Case Study: A Nanobody Against an Anti-Sigma-B Factor Antagonist

The target is an anti-sigma-B factor antagonist from Pseudomonadota; the chain used here may be one domain of a longer protein. Proteins of this family help control transcription by binding the anti-sigma factor that holds a sigma factor inactive.

Target sequence: MDISLHEDGARCAVALAGALDIYAAESLRAALLDALSRHAALDLDLSGVDEIDSAGLQVLMAAKALAGAEGGELTMRGHSPAVLEVLELTRLQGYFGDPVVELGAAAREGN

The binder is a nanobody, a single antibody domain that usually recognizes its target through three loops, CDR1, CDR2 and CDR3. Its residues are numbered sequentially along the chain, not by an antibody scheme.

Starting binder: QVQLQESGGGLVQPGGSLRLSCAASGTNLRNKIVGWYRQAPGKERELVASILSEDIINYAESVEGRFTISRDNVKNTLYLQMNSLKPEDTAMYYCRDVSSRSWGQGTQVTVSS

Folding the sequences together gives this model.
Amino acid sequence: MDISLHEDGARCAVALAGALDIYAAESLRAALLDALSRHAALDLDLSGVDEIDSAGLQVLMAAKALAGAEGGELTMRGHSPAVLEVLELTRLQGYFGDPVVELGAAAREGN
Amino acid sequence: QVQLQESGGGLVQPGGSLRLSCAASGTNLRNKIVGWYRQAPGKERELVASILSEDIINYAESVEGRFTISRDNVKNTLYLQMNSLKPEDTAMYYCRDVSSRSWGQGTQVTVSS
């Protein structure tokens, strides 16, 4: 997994290439958390992702949730065929395409 | 090289059962996003069931309650138990390792009297 950052003021473009899997997950998690600490908005380019497993998907979900919780934004673009298929299988397109505020706006019971 | 080989298809009467198997090599299915798809003649290939993670499983509405997907990490094999089969379940069934975008060759299921 190669992770490339391009910073432009308050925004940071993050390009991913290769396998987004259990072996890349911690490095990606660390990079995204660091970028979110310095930028209000991340644009994640997924066009180079040719493989994604459960660990990779969980990192994307956690990063999206964190960005929303801090009042920032994480958007994804250029979804590769591998990523598109995973989102369809897991029915998570709404999770990434909808405001995270809706998912966390009410203090819901059920901890 | 990821290789997936399906087996267990065949001809069965309505109401019958079949168990499909997908033996994997060149990958370890434990961490993979995997699923079963089917394609009937003249129709698009559709998702039947998937495993995202250890405890997250999705089913197509048309098979929920009748089909069960499972994974045996020791045998590195994905299964689809199909019960209460209907003629509309007739299709070529495919195993897919979605994580690596790998397909099996397919196994035919035919539900007819």

The site combines helical residues (Ser54, Leu57, Pro81, Ala82, Glu85, Val86, Leu89, Thr90, Leu92) with loop residues (Ile22, Asp50, Glu51, Ile52, Asp53, Arg91). It therefore offers a greasy patch, several acidic groups, one basic residue and exposed backbone. The starting design has no reliable modelled placement on it. All structures and binding effects described here are computed, and only experiments could confirm them.

1. Lys32Leu + Ser53Val. This variant of the starting design, changed in CDR1 and CDR2, is predicted to bind more weakly than the parent. Both mutations replace a polar side chain with a greasy one, and Lys32Leu also removes a positive charge. That loss may matter beside an acidic site, but neither design is placed reliably, so no contact can confirm it. The parent stays as it was.

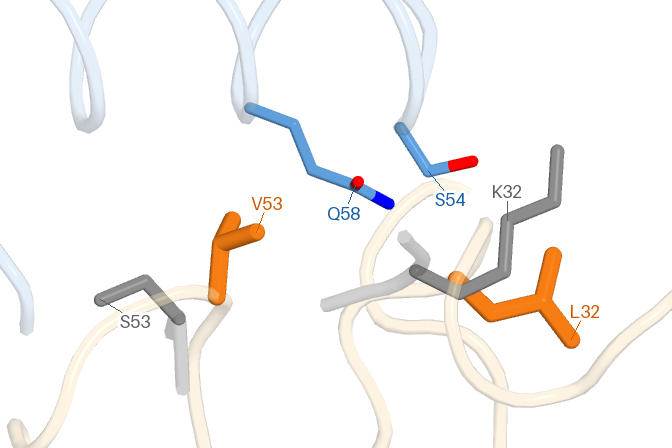
Lys32Leu and Ser53Val, with the old side chains gray, the new ones orange and the target's Ser54 and Gln58 blue; the old binder is laid onto the new pose. These views use one predicted model apiece and draw its polar contacts as dashes; a bond that most other predictions lack is treated as absent in the text.

2. Ser99Gln + Arg101Glu. Both mutations lie in CDR3, and together they lower the predicted affinity. Gln99 is longer than serine but still polar, while Glu101 turns a positive charge into a negative one. Repulsion from the target's acidic residues is a plausible reason. Without a dependable pose, however, the two effects cannot be separated, and the parent is kept.

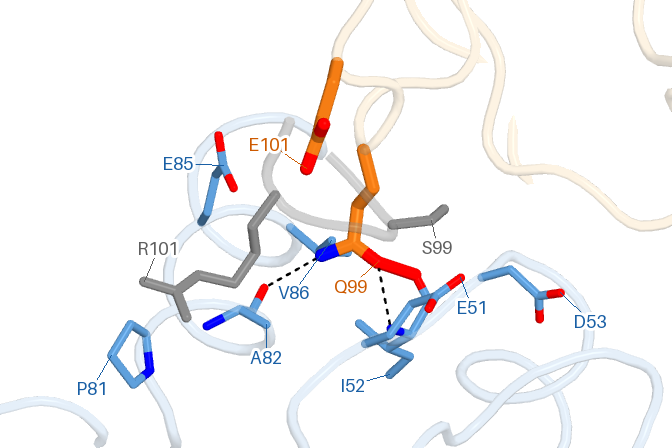
Ser99Gln and Arg101Glu, with the target's Glu51, Ile52, Asp53, Pro81, Ala82, Glu85 and Val86.

3. Arg101Tyr. Tested alone, this CDR3 mutation also gives a variant with lower predicted affinity than the parent. Tyrosine is large and aromatic but carries no positive charge. As with glutamate at this position, losing that charge near acidic residues may be the cost, though again no trustworthy contacts are available to test the idea. The starting design remains the parent.

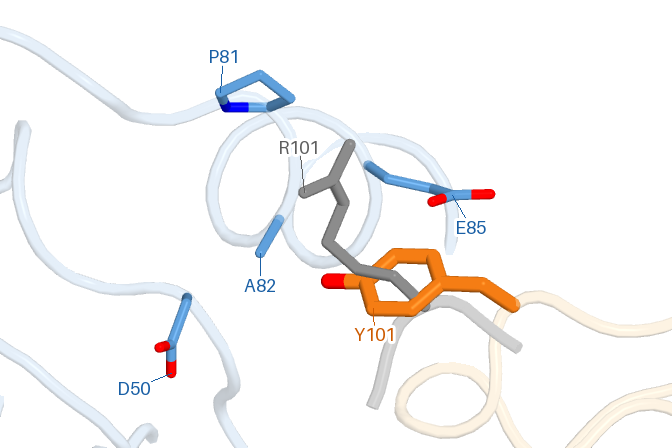
Arg101Tyr, with the target's Asp50, Pro81, Ala82 and Glu85.

4. Ile56Asn + Ser100Thr. This variant, altered in CDR2 and CDR3, is predicted to bind far more tightly than the parent. The binder now has a dependable modelled pose. In it, the Asn56 side chain hydrogen-bonds to the target's Gln93, something isoleucine could not do, while Thr100 makes only marginal contact with Glu51. The polar exchange at 56 may therefore contribute, but the two mutations were not tested apart. Both are carried forward in the new parent.

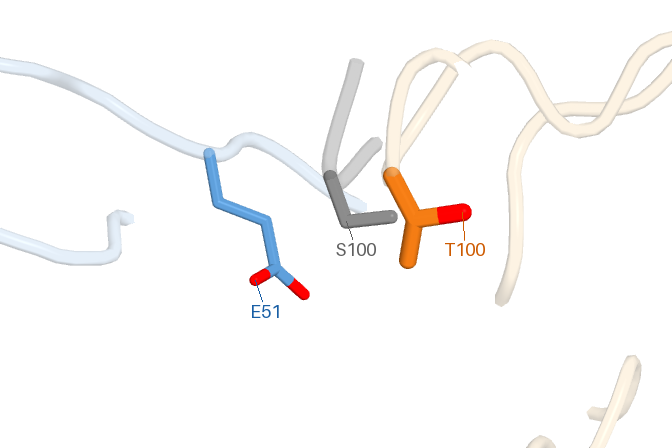
Ser100Thr, with the target's Glu51.

5. Val98Ala. Shortening this CDR3 side chain lowers the predicted affinity. In the parent, Val98 packs against the target's Glu85 and Leu89; Ala98 reaches only Glu85, probably because it is smaller. Neighbors shift too. Tyr37 gives up a hydrogen bond to Glu85 and packs on Leu89, and Leu52 moves from Leu89 to Ser54. Ser50 gains a side-chain hydrogen bond to the backbone of Leu89, which does not make up the difference. The parent keeps Val98.

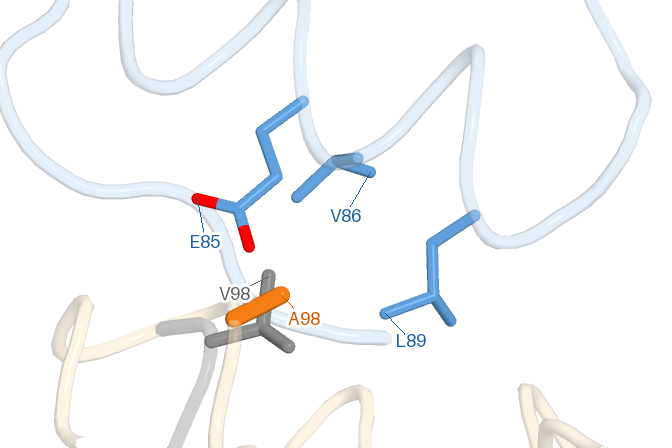
Val98Ala, with the target's Glu85, Val86 and Leu89.

6. Asn31Gly + Val34Leu. With these two CDR1 mutations, predicted affinity is far lower. Residue 31 bonds to the target's Ser54 through its own backbone, and glycine preserves those bonds. Position 34 has no lasting target contact before or after. The visible losses are elsewhere: Ile33 leaves Leu57, and Leu52 gives up its backbone hydrogen bond to Ser54 and its packing on Leu89. New contacts by Ser50, Leu52 and Asn58 offset some of this. The contacts do not show which mutation is responsible, and neither is kept.

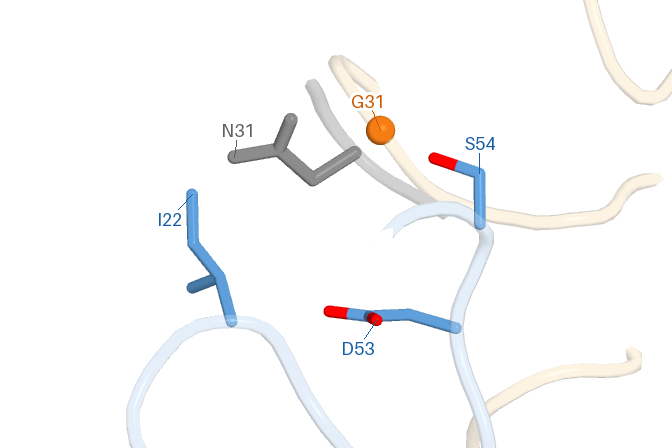
Asn31Gly, with the target's Ile22, Asp53 and Ser54.

7. Ser53Thr. This CDR2 variant is predicted to bind about as tightly as the parent. Ser53 only grazes the target's Ser54, whereas Thr53 packs against Gln58. The extra methyl group probably finds room at the edge of the site without adding anything decisive. With no predicted advantage, the mutation is not carried forward.

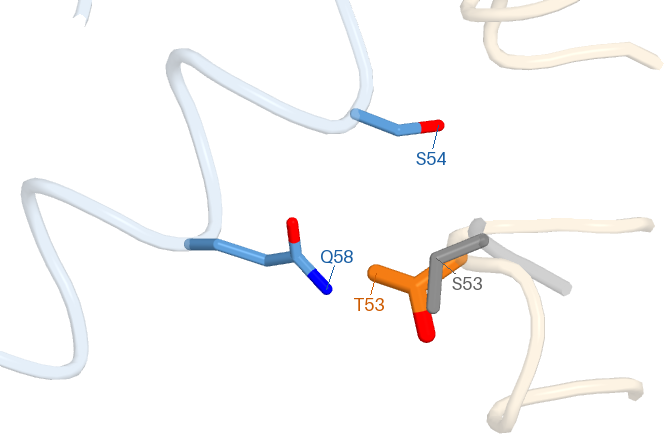
Ser53Thr, with the target's Ser54 and Gln58.

8. Leu52Met + Val98Ala. Predicted affinity is higher than the parent's, a plain gain. Leu52 made a backbone hydrogen bond to Ser54 and packed on Leu89 and Thr90; Met52 packs on Ser54 and Thr90. Ala98 again keeps Glu85 and loses Leu89. Meanwhile Ile33 exchanges Leu57 for Leu89 and Thr90, and the Ser50 side chain bonds to the backbone of Leu89. Since Val98Ala alone was unfavorable in this same parent, the gain depends on having Met52 present, perhaps because its slimmer, unbranched chain lets neighbors settle differently. Both mutations enter the new parent.

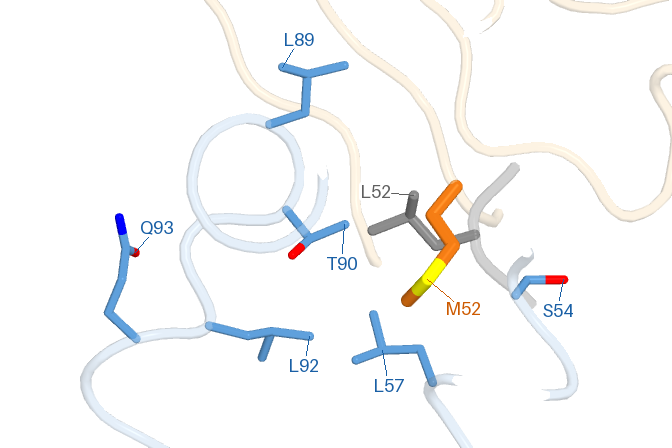
Leu52Met, with the target's Ser54, Leu57, Leu89, Thr90, Leu92 and Gln93.

9. Asn58Ala. This single CDR2 mutation makes predicted affinity far lower. In the parent, the Asn58 side chain hydrogen-bonds to the backbone of Leu89 and packs on Arg91. Ala58 retains the contact with Arg91 but has no polar group with which to make the bond, the likeliest reason for the loss. New packing by Asn31 on Ile22 and by Met52 on Leu57 does not compensate. Asn58 stays in the parent.

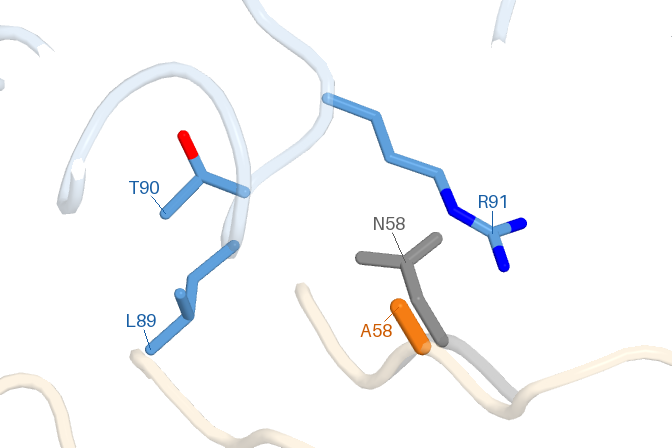
Asn58Ala, with the target's Leu89, Thr90 and Arg91.

10. Asn58Thr + Arg96Phe. The variant is predicted to bind far more weakly than the parent, and its modelled placement is no longer dependable. At stake are Asn58's bond to the backbone of Leu89 and, in CDR3, a salt bridge between Arg96 and the target's Glu85. Phenylalanine has no charge to pair with Glu85, which may explain part of the drop. The shares of the two mutations remain unknown, and the parent is unchanged.

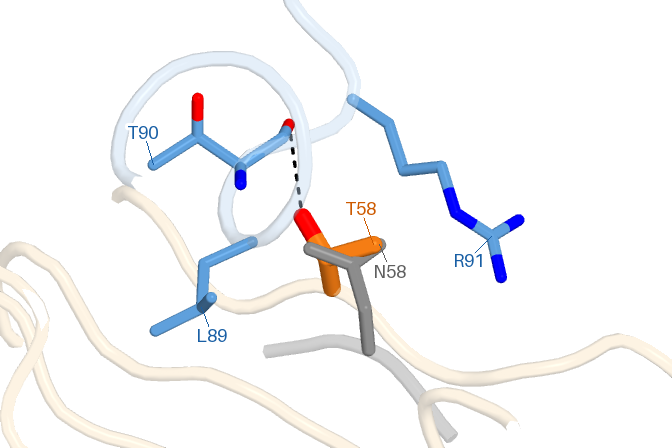
Asn58Thr, with the target's Leu89, Thr90 and Arg91.

11. Ile33Asp + Arg96Asn. Here too predicted affinity is far lower, and the dependable pose disappears. Ile33, in CDR1, packs against the target's Asp53, Ser54, Val86, Leu89 and Thr90. Aspartate would bring a negative charge to a largely greasy pocket that also contains an acid, while Asn96 cannot form the salt bridge to Glu85. Either change could plausibly be harmful, but the pair does not say how much each matters. The parent keeps both original residues.

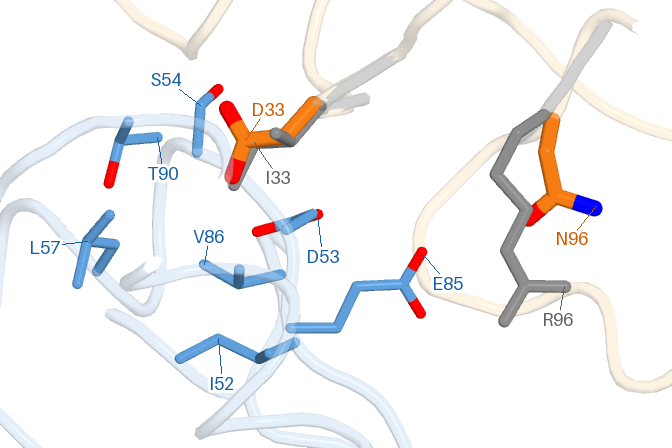
Ile33Asp and Arg96Asn, with the target's Ile52, Asp53, Ser54, Leu57, Glu85, Val86 and Thr90; the variant is laid onto the earlier design's pose.

12. Ser50Asp + Arg96Lys. This combination of CDR2 and CDR3 mutations is predicted to bind far more weakly, again without a reliable pose. In the parent, Ser50 packs on Leu89 and its side chain bonds to that residue's backbone. Asp50 is bulkier and negatively charged, which may suit this tight, partly greasy spot poorly. Lys96 keeps the positive charge facing Glu85, yet that does not rescue the variant. Neither mutation is carried forward.

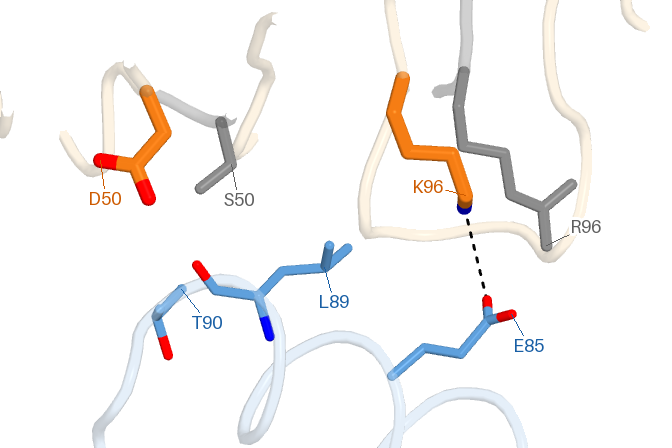
Ser50Asp and Arg96Lys, with the target's Glu85, Leu89 and Thr90.

13. Met52Phe + Asn56Phe. Placing two aromatic rings in CDR2 makes predicted affinity far lower. Phe52 gains contacts, touching Ser54, Leu57, Gln58, Met61 and Thr90. Phe56, however, packs on Met61 and loses the parent's side-chain hydrogen bond to the backbone of Thr90. Asn58 shifts its own bond from the backbone of Leu89 to that of Thr90, and Ser99 leaves Asp53. The added greasy contact probably does not repay the lost polar one, though the mutations are not separated. The parent stands.

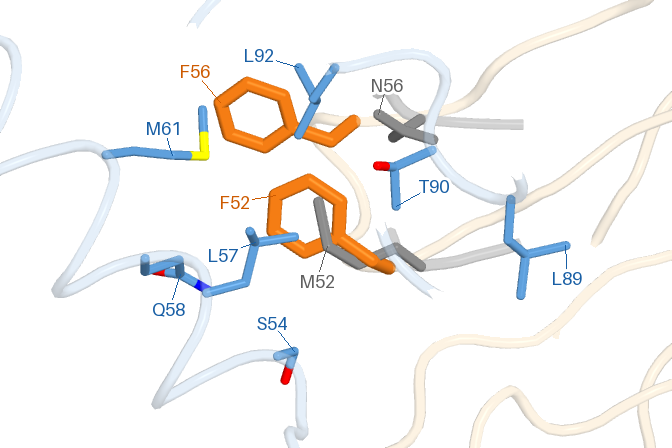
Met52Phe and Asn56Phe, with the target's Ser54, Leu57, Gln58, Met61, Leu89, Thr90 and Leu92.

14. Asn58Lys + Thr100Ser. This variant also has far lower predicted affinity than the parent. Lys58 still packs on Arg91 but loses the bond to the backbone of Leu89, and its positive charge sits beside another. Ser100 gives up what was already a marginal contact with Glu51. Asn56 loses its contacts with Thr90, and Ala98 leaves Glu85; a new bond from Arg101 to the backbone of Asp50 is not enough. The change at 58 looks the more costly, but this is an inference. Neither mutation is kept.

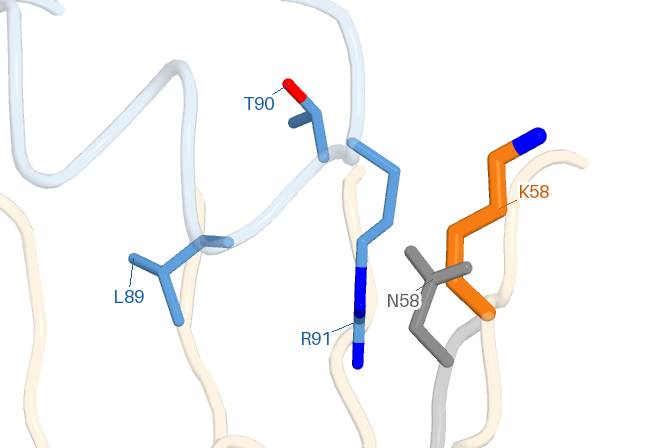
Asn58Lys, with the target's Leu89, Thr90 and Arg91.

15. Val34Leu. On its own, this CDR1 mutation is predicted to make the variant bind more tightly than the parent. Val34 has no lasting contact with the target, and Leu34 only grazes Leu89, so the contacts do not really explain the gain. The same mutation appeared earlier beside Asn31Gly in an unfavorable variant. That casts suspicion on glycine at 31, although the parent was different then. Leu34 is carried forward.

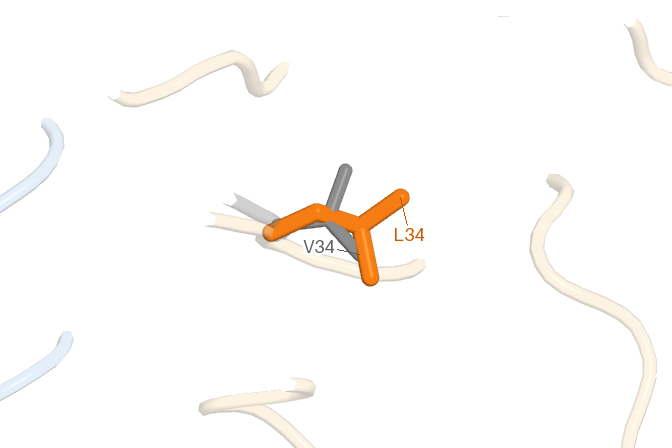
Val34Leu, at a position where no target residue is close enough to be drawn.

16. Ser99Ala. Removing one hydroxyl group from CDR3 gives a variant with far lower predicted affinity. Ser99 bonds to the backbone of the target's Ile52 through both its side chain and its own backbone, and it packs on Asp53. Ala99 keeps only the packing. The loss of the polar side chain probably accounts for much of the effect, with the backbone bond lost alongside it. The parent retains Ser99.

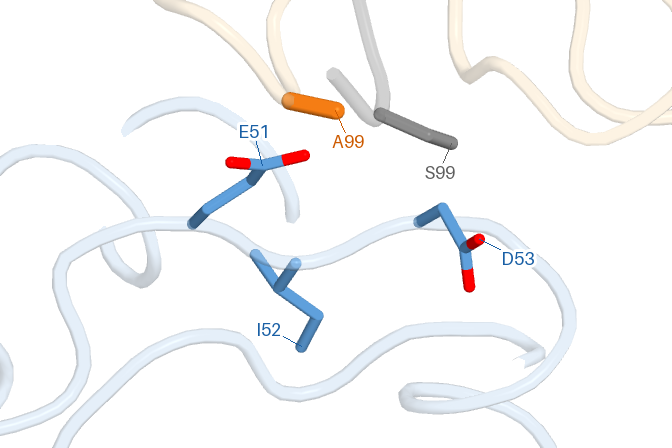
Ser99Ala, with the target's Glu51, Ile52 and Asp53.

17. Leu34Gly + Asn56Met. Predicted affinity falls far below the parent's. Gly34 still grazes Leu89, so its target contact hardly changes. Met56 exchanges the hydrogen bond to the backbone of Thr90 for packing on Met61 and Leu92, and Ile33 loses Leu89 and Thr90. As with phenylalanine at 56, a greasy side chain cannot replace the polar contact, a likely but not isolated cause. The parent keeps Leu34 and Asn56.

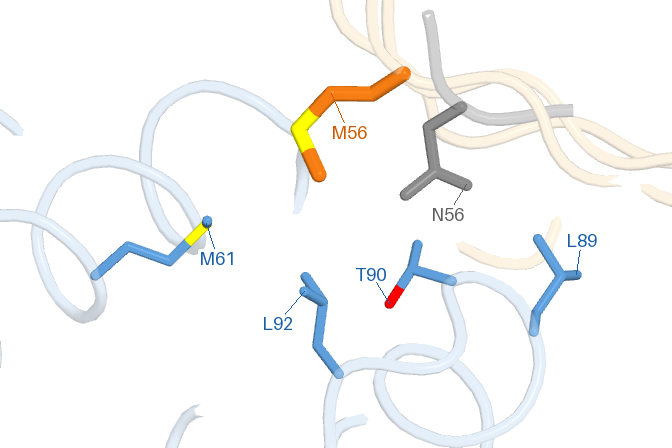
Asn56Met, with the target's Met61, Leu89, Thr90 and Leu92.

18. Asn58Phe + Arg96Lys. The variant is predicted to bind far more weakly than the parent. Phe58 packs on Arg91 but cannot bond to the backbone of Leu89. Lys96, despite its positive charge, only grazes Glu85 and forms no salt bridge. Asn56 loses Thr90, and Tyr59 loses its backbone bond to Arg91. New packing by Ile33, Tyr37 and Ala98 does not compensate. Both losses of polar contact may contribute, and neither mutation is adopted.

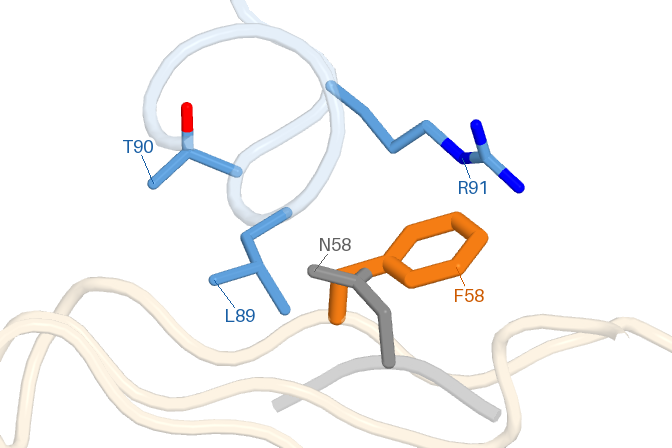
Asn58Phe, with the target's Leu89, Thr90 and Arg91.

The best design is thus the parent established by Val34Leu. It differs from the start by Val34Leu, Leu52Met, Ile56Asn, Val98Ala and Ser100Thr, and its predicted affinity is far higher.

Final binder: QVQLQESGGGLVQPGGSLRLSCAASGTNLRNKILGWYRQAPGKERELVASIMSEDNINYAESVEGRFTISRDNVKNTLYLQMNSLKPEDTAMYYCRDASTRSWGQGTQVTVSS

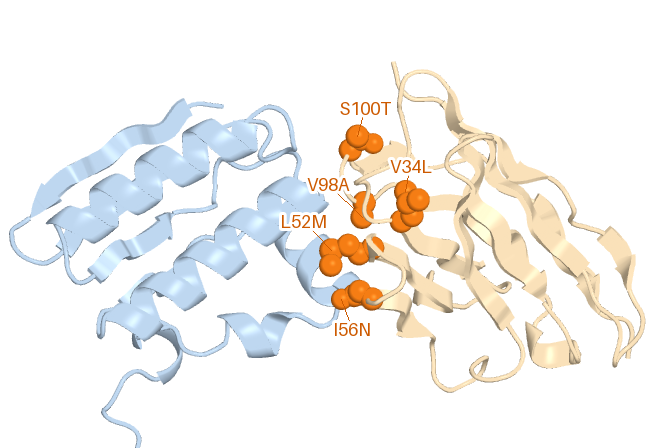
The whole final complex, with the target pale blue, the binder pale orange and the side chains that differ from the start shown as orange spheres.

What this target wants from a binder, according to the predictions, is a greasy center framed by precise polar contacts. Ile33 fills the center, against Val86, Leu89 and Thr90, and a charged residue there is best avoided, though aspartate was tried only alongside another change. Met52 is favored beside it, at least together with Ala98; alanine at 98 without Met52 was unfavorable.

Around this center, small polar side chains reach the target's exposed backbone. The evidence is clearest for Asn58 and Ser99, where alanine alone was very costly. At 58, threonine, lysine and phenylalanine also fared badly, each in company. Asn56 appears to play a similar part, since greasy replacements came with large losses, and Ser50 probably does too.

For charge, the predictions favor arginine at 96, paired with Glu85. Phenylalanine, asparagine and even lysine all appeared in much weaker variants, always with a second mutation. Arginine is also preferred at 101, where it packs on Ala82 in the final model; glutamate and tyrosine did worse, though those trials lacked reliable poses. Leucine at 34 helps for reasons the contacts leave open, and position 53 tolerates threonine. The broad lesson is to avoid trading a specific polar contact for greasy bulk: more surface touched did not mean tighter predicted binding.